Engineer: The target is a helix-turn-helix protein from Eubacteriales: MENKFASRLKILRMSHRMTQDQVANYLGASRQAIANYEHGKRECGIDSLIMLSDLFGVTVDYLVGHSDEKN

The starting antibody Fv is: VH: QVQLVQSGAEVKKPGSSVKVSCKASGGNTDFLVGHWVRQAPGQGLEWMGIIFTVLDTTYYNQRFKGRVTITADESTSTAYMELSSLRSEDTAVYYCARESDDDENTGTITVWGQGTLVTVSS VL: DIVMTQTPLSLSVTPGQPASISCRSSQSLLSRFGFSRLHWYLQKPGQSPQLLIYEVSNRFSGVPDRFSGSGSGTDFTLKISRVEAEDVGVYYCMQTNRYPDTFGQGTKLEIK

Backbone model:
């Protein structure tokens, strides 16, 4: 099963006009961690998923690709 | 090195519509974020709208609301801008442009198409 | 909408002399994350625009170091320390802090 987290994180970040550093600061993570997420090299933990859902105003289901419905 | 190649110049009558195409080629042809900007002769740049293709989301300049439609076809790496109910003041060069996908900057346009002249005359 | 106002609208400069272009926004460009999304573009005669400076002060790749940007809040400045013939064209500031994105009116730079 292919998840869409990497691509959806990148485009959601871009549409909110945020750099990787800014998302990293929001999560309490390093910029490299965000880069790894967006390049599909690592996945974030559940706490970070919830925070990203709140930051971008989308569901966790949307973030991970379980749903194409943002809400 | 990606390039944006736009469709050719058009001459249109008032009240008609125009659809300009913009194809990405010669590099990373993913068209994640596309802007449309126009420039009337001798005038400045005017932002028309933006599409986020993965999100299937568009934002429009309210000055064009109801007249402009921006779409994309990812299978052909092509974006489109359609402007309806044309008036003489819509005579302009229309640019497509791609926003940077650089990890360290955002909201910046780094690749521009060559521009498409649309002339609206009776 | 955030209105961007440039001054001057036209500038004629002797080669080798400095130039300065001002851009003022109708609203503060500080995002909720403390960054200003203010960019500068140059449109040379007969060409599409090209990026010079992003996020107030960062030079884009290949842009000479005689170009610099500064400012905060509502007031921003592009400076050229020594104008060269290749610098002629129209300079635009652009904000991407809030949709719709907006440009300034442009500043035409000419060589005297």
């Amino acid at each position: 099963m292919e998840n869409k987290f990497a691509s959806r994180l990148k485009i959601l970040r871009m549409s909110h006009r945020m750099t990787q550093d800014q998302v990293a600061n929001y999560l309490g993570a390093s910029r490299q961690a965000i880069a790894n997420y967006e390049h599909g090299k690592r996945e974030c933990g559940i706490d970070s998923l919830i925070m990203l859902s709140d930051l971008f105003g989308v569901t966790v289901d949307y973030l991970v690709g379980h749903s194409d419905e943002k809400n | 090195q990606v390039q944006l190649v736009q469709s050719g110049a058009e001459v249109k009558k008032p009240g008609s519509s125009v659809k300009v195409s913009c194809k990405a080629s010669g590099g990373n042809t993913d068209f994640l974020v596309g802007h449309w900007v126009r420039q009337a002769p001798g005038q400045g740049l005017e932002w028309m709208g933006i599409i986020f293709t993965v999100l299937d989301t568009t934002y429009y300049n309210q000055r064009f609301k109801g007249r402009v439609t921006i779409t994309a076809d990812e299978s052909t790496s092509t974006a489109y801008m359609e402007l309806s109910s044309l008036r003489s003041e819509d005579t302009a060069v229309y640019y497509c442009a791609r926003e940077s996908d650089d990890d360290e900057n955002t909201g910046t346009i780094t690749v521009w198409g060559q521009g498409t002249l649309v002339t609206v005359s009776s | 909408d955030i209105v961007m106002t440039q001054t001057p609208l036209s500038l004629s400069v002797t080669p080798g002399q400095p130039a300065s272009i001002s851009c003022r926004s109708s609203q503060s460009l500080l995002s909720r994350f403390g960054f200003s999304r203010l960019h500068w573009y140059l449109q040379k005669p007969g060409q599409s625009p090209q990026l010079l400076i992003y996020e107030v002060s960062n030079r884009f790749s290949g842009v000479p170091d005689r170009f610099s940007g500064s400012g905060s809040g509502t007031d921003f400045t592009l400076k050229i320390s020594r104008v060269e013939a290749e610098d002629v064209g129209v300079y635009y500031c652009m904000q991407t802090n809030r949709y719709p994105d907006t440009f300034g009116q442009g500043t035409k730079l000419e060589i005297k």

How does it sit?

Analyst: Every structure and outcome here is computed, and none is measured. Numbering runs sequentially along each chain, with HC for heavy and LC for light. HC F52, V54 and L55 gather around target I11, while HC D101 and E104 pair with target K10 and R31, respectively. Target R17 forms salt bridges with HC E99 and LC D101 and lies against HC T106, LC T96 and LC Y99.

Engineer: Does combining HC E104Y, LC F33D and LC T96K leave binding unchanged?

Analyst: Yes, predicted binding is about the same, so the parent sequence stays. HC Y104 hydrogen-bonds to target R31 in place of the salt bridge, LC D33 trades target M18 and L55 for Q22, and LC K96 puts positive charge beside target R17. Some neighbouring polar contacts disappear, but the individual effects cannot be separated.

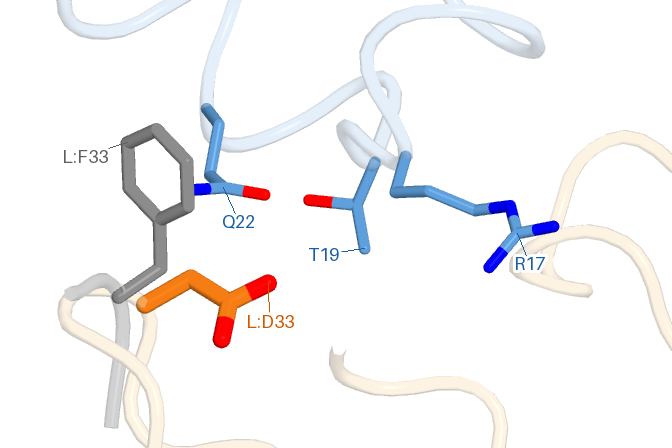
LC F33D near target R17, T19 and Q22, with the old binder overlaid on the new pose, the old side chain gray, the new orange and the target blue. Here and below, any dashes link polar atoms that lie close in one sampled model; the description keeps to bonds found in a majority of the models.

Engineer: LC Y99Q: good idea or bad for binding?

Analyst: Bad; predicted binding drops. Tyrosine hydrogen-bonds to the target S15 backbone and rests against target R17. Glutamine cannot be placed reliably, but losing the ring plausibly matters.

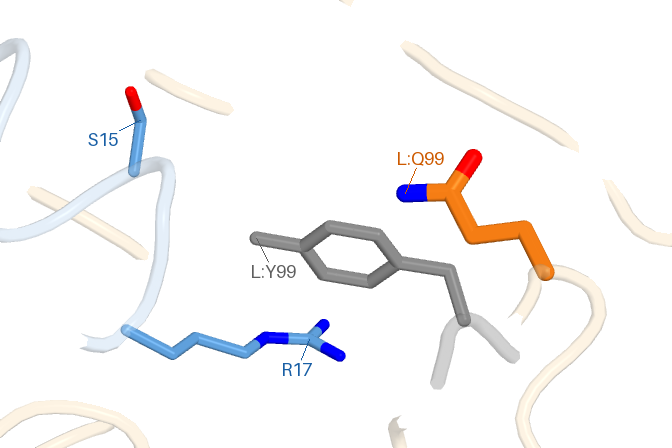
LC Y99Q beside target S15 and R17.

Engineer: Is the HC E104R variant a stronger binder than the parent sequence?

Analyst: No, it is predicted to be equivalent. Arginine's position is uncertain, but a tolerated charge reversal suggests the salt bridge to target R31 is dispensable.

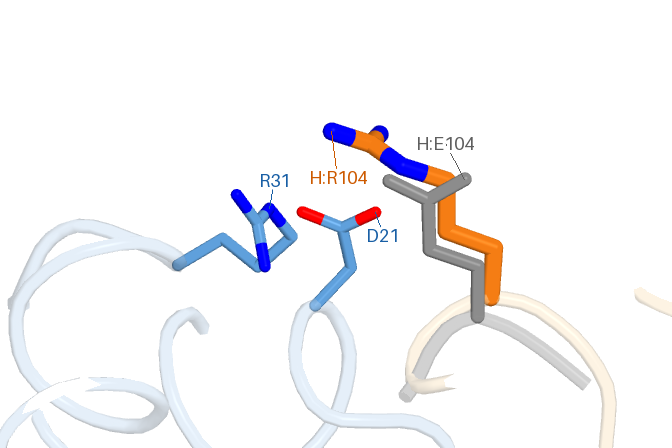
HC E104R with target D21 and R31.

Engineer: Does LC T96I leave binding unchanged?

Analyst: Yes, essentially, as modelled. Threonine hydrogen-bonds to target R17 through its backbone, which isoleucine could also do, though its placement is unresolved.

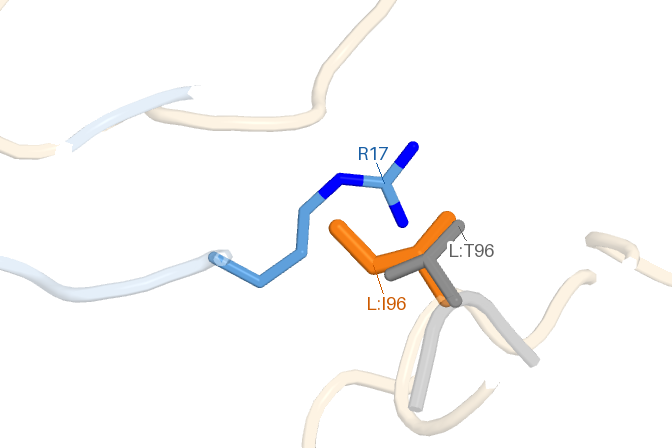
LC T96I next to target R17.

Engineer: Is LC F33I a good idea or a bad one?

Analyst: Neither, really; expected binding holds steady. Phenylalanine lies against target M18 and L55. Where isoleucine settles is unclear, but the ring seems unnecessary.

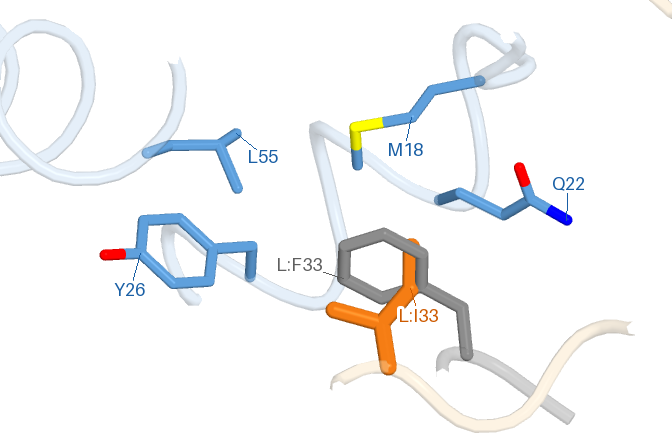
LC F33I with target M18, Q22, Y26 and L55.

Engineer: Does HC S100T make a stronger binder?

Analyst: No, computed binding is comparable. Serine only grazes target M14, so there may be little to lose, and threonine has no dependable placement.

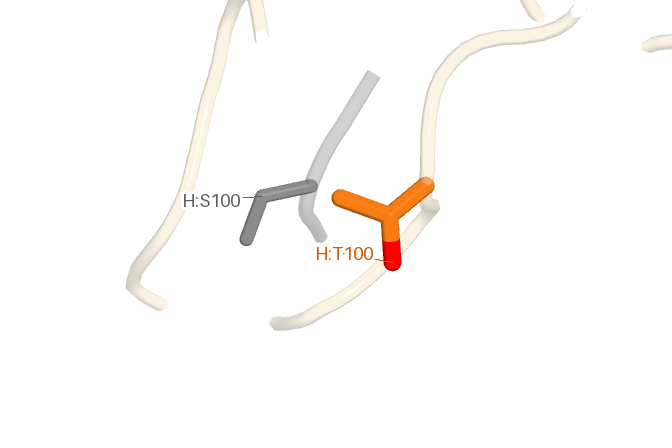
HC S100T, with no target residue near enough to draw.

Engineer: Does HC V54I leave binding where it is?

Analyst: No, predicted binding goes up, and this becomes the parent sequence. Both side chains contact target I11. Isoleucine's extra carbon may fit that hydrophobic helix surface more fully, although no new partner appears.

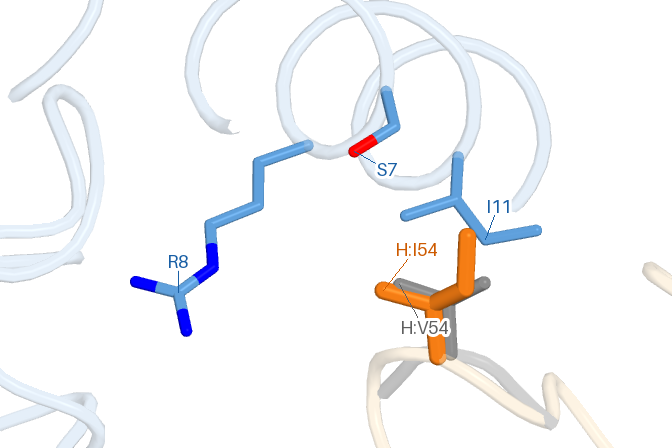
HC V54I alongside target S7, R8 and I11.

Engineer: Good idea or bad: LC T96M?

Analyst: Neither; modelled binding stays level. Methionine keeps both the backbone hydrogen bond and the packing with target R17. Nearby polar contacts go, including the HC E99 salt bridge, while LC R37 gains packing against target R17, perhaps compensating.

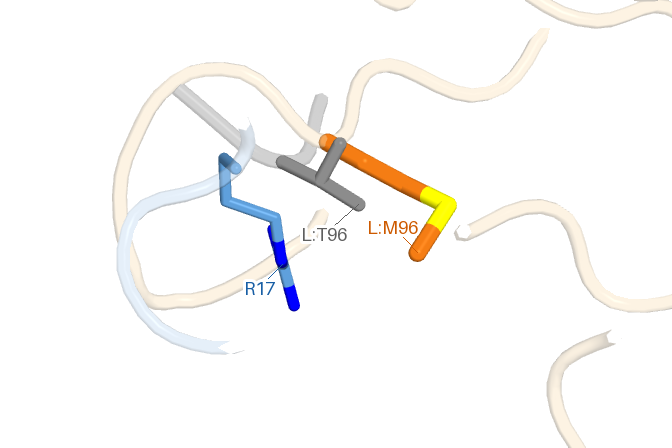
LC T96M beside target R17.

Engineer: Is HC D101E stronger than the parent sequence?

Analyst: No, equivalent in the prediction. The longer acid preserves the salt bridge to target K10 but gives up contact with target M14.

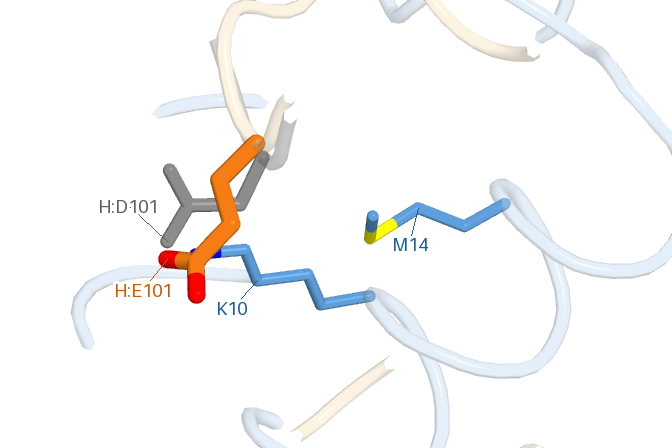
HC D101E with target K10 and M14.

Engineer: Is binding unchanged with LC Y99P?

Analyst: No, predicted binding falls sharply. Proline's placement is uncertain. It removes the tyrosine that meets target S15 and R17, and its constrained backbone may also distort the loop.

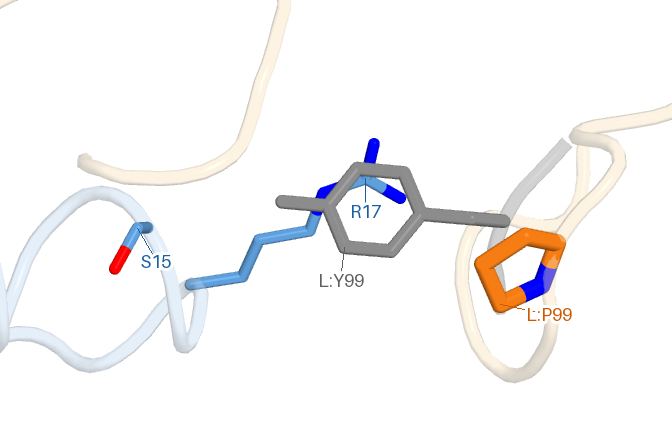
LC Y99P near target S15 and R17.

Engineer: How about HC L32P, good or bad?

Analyst: Neither; computed binding holds. Leucine only brushes target K10 and I11, and proline still skims I11, so this position appears peripheral.

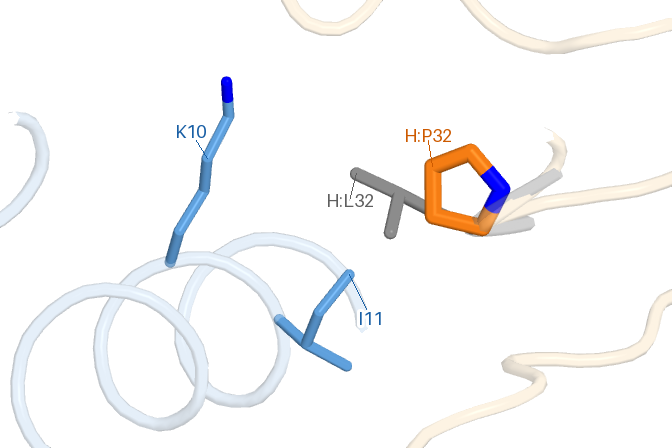
HC L32P with target K10 and I11.

Engineer: Does the LC R37V variant bind more strongly?

Analyst: No, it is expected to bind similarly. Arginine hydrogen-bonds to target Q22 and the target R17 backbone, whereas valine makes no lasting contact. The contacts do not explain why that loss is tolerated.

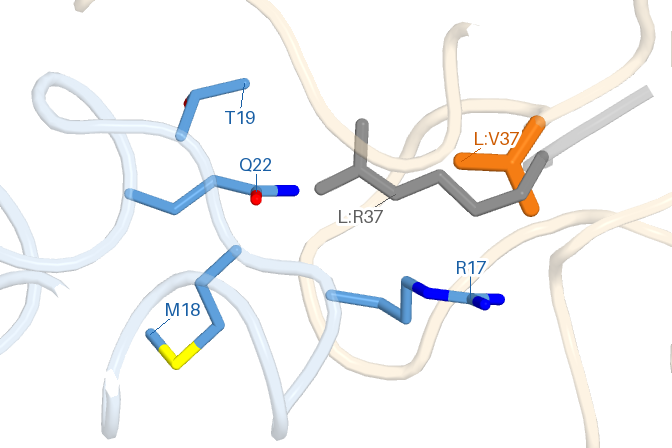
LC R37V with target R17, M18, T19 and Q22.

Engineer: Do HC I50Y, LC R37T and LC Y99E together leave binding unchanged?

Analyst: No, predicted binding goes far down. None of the new residues is reliably positioned. HC I50 has only a glancing contact with target R17, while LC R37 and Y99 both hydrogen-bond to the target. Earlier trials make losing the tyrosine a likely contributor, but this one does not isolate it.

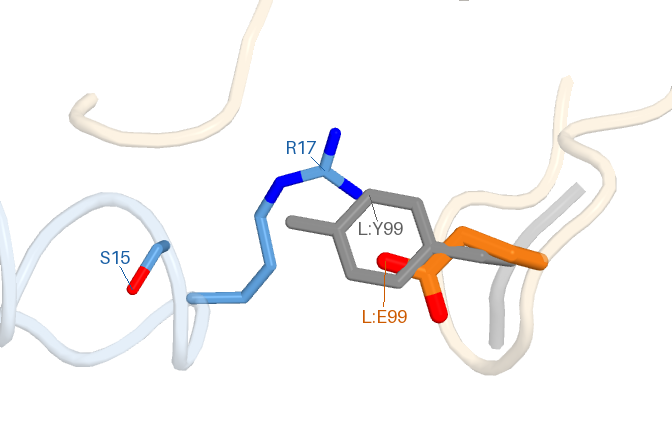
LC Y99E, overlaid on the earlier design's pose, with target S15 and R17.

Engineer: HC D103Y, LC F33W and LC Y99Q: a good combination or a bad one?

Analyst: Bad; modelled binding drops. In the parent sequence, HC D103 touches target Q20 and LC F33 touches target M18, but all the replacements have uncertain positions. LC Y99Q is unfavourable alone and could account for the decline, leaving the other effects unknown.

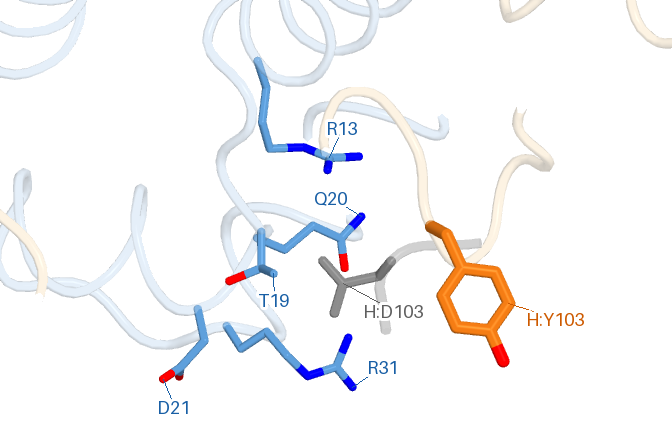
HC D103Y, overlaid on the earlier design's pose, with target R13, T19, Q20, D21 and R31.

Engineer: Is the HC T106I variant stronger than the parent sequence?

Analyst: Yes, it is predicted to be stronger, and it is carried forward with HC V54I. Threonine here rests against just target R17, while isoleucine also reaches target M14 and M18. Replacing a hydroxyl with hydrocarbon probably suits those methionines. HC D103 also gains contact with target T19.

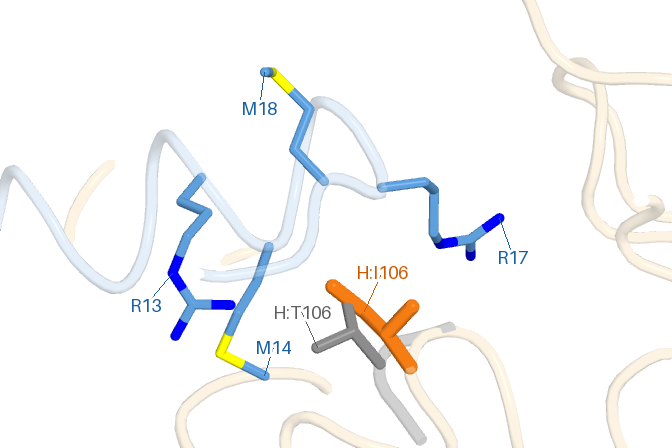
HC T106I among target R13, M14, R17 and M18.

Engineer: Does adding HC D101L, HC T108V and LC F33H leave binding unchanged?

Analyst: No, predicted binding rises greatly, and all three join the parent sequence. HC L101 exchanges the salt bridge to target K10 for a backbone hydrogen bond and keeps contact with target M14, which may prefer a nonpolar neighbour. LC H33 leaves target M18 and Q22 to hydrogen-bond with target N25. HC position 108 has no persistent target contact before or after.

Packing also spreads around target S7, I11 and M14, while salt bridges from HC E99 to target R17 and HC D103 to target R13 disappear. No single substitution can take the credit.

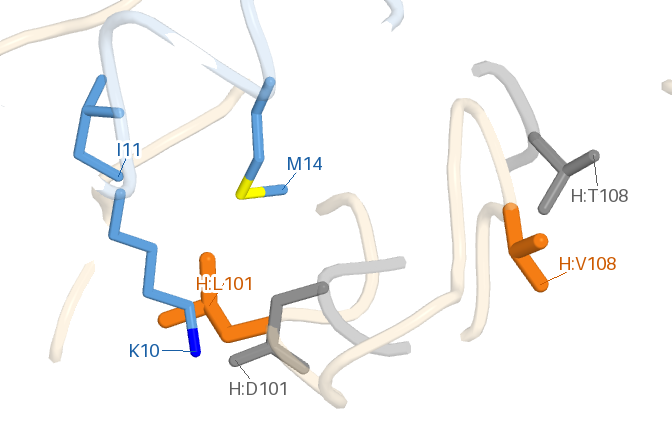
HC D101L and HC T108V with target K10, I11 and M14.

Engineer: Which design comes out best overall?

Analyst: That last one, predicted to bind far better than the start, with a confidently modelled interface: VH: QVQLVQSGAEVKKPGSSVKVSCKASGGNTDFLVGHWVRQAPGQGLEWMGIIFTILDTTYYNQRFKGRVTITADESTSTAYMELSSLRSEDTAVYYCARESLDDENIGVITVWGQGTLVTVSS VL: DIVMTQTPLSLSVTPGQPASISCRSSQSLLSRHGFSRLHWYLQKPGQSPQLLIYEVSNRFSGVPDRFSGSGSGTDFTLKISRVEAEDVGVYYCMQTNRYPDTFGQGTKLEIK

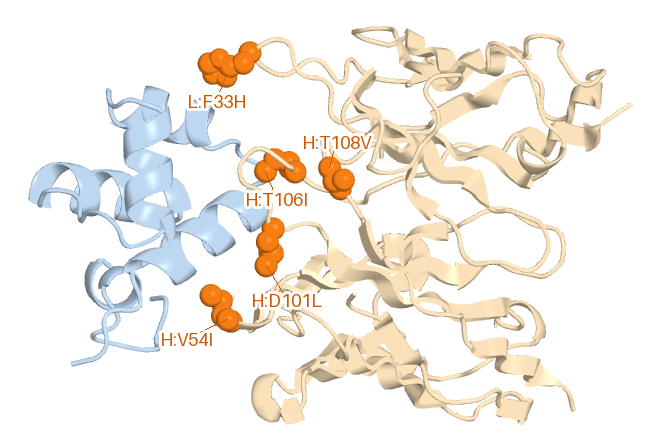
The whole final complex, with the target pale blue, the binder pale orange and side chains that differ from the start as orange spheres.

Engineer: So what does this target want from a binder?

Analyst: The predictions favour hydrophobic coverage of target I11, M14 and M18. Isoleucine helps individually at HC 54 and HC 106, alongside the existing HC F52 and L55. HC L101, HC V108 and LC H33 are supported only as a set.

They also favour tyrosine at LC 99, against target S15 and R17. The acidic LC D101 pairs with that arginine too, though no trial tests it. Avoid glutamine or proline at LC 99, and treat glutamate there as suspect. HC 104, LC 37 and LC 96 tolerate the single substitutions tried, but show no predicted gain.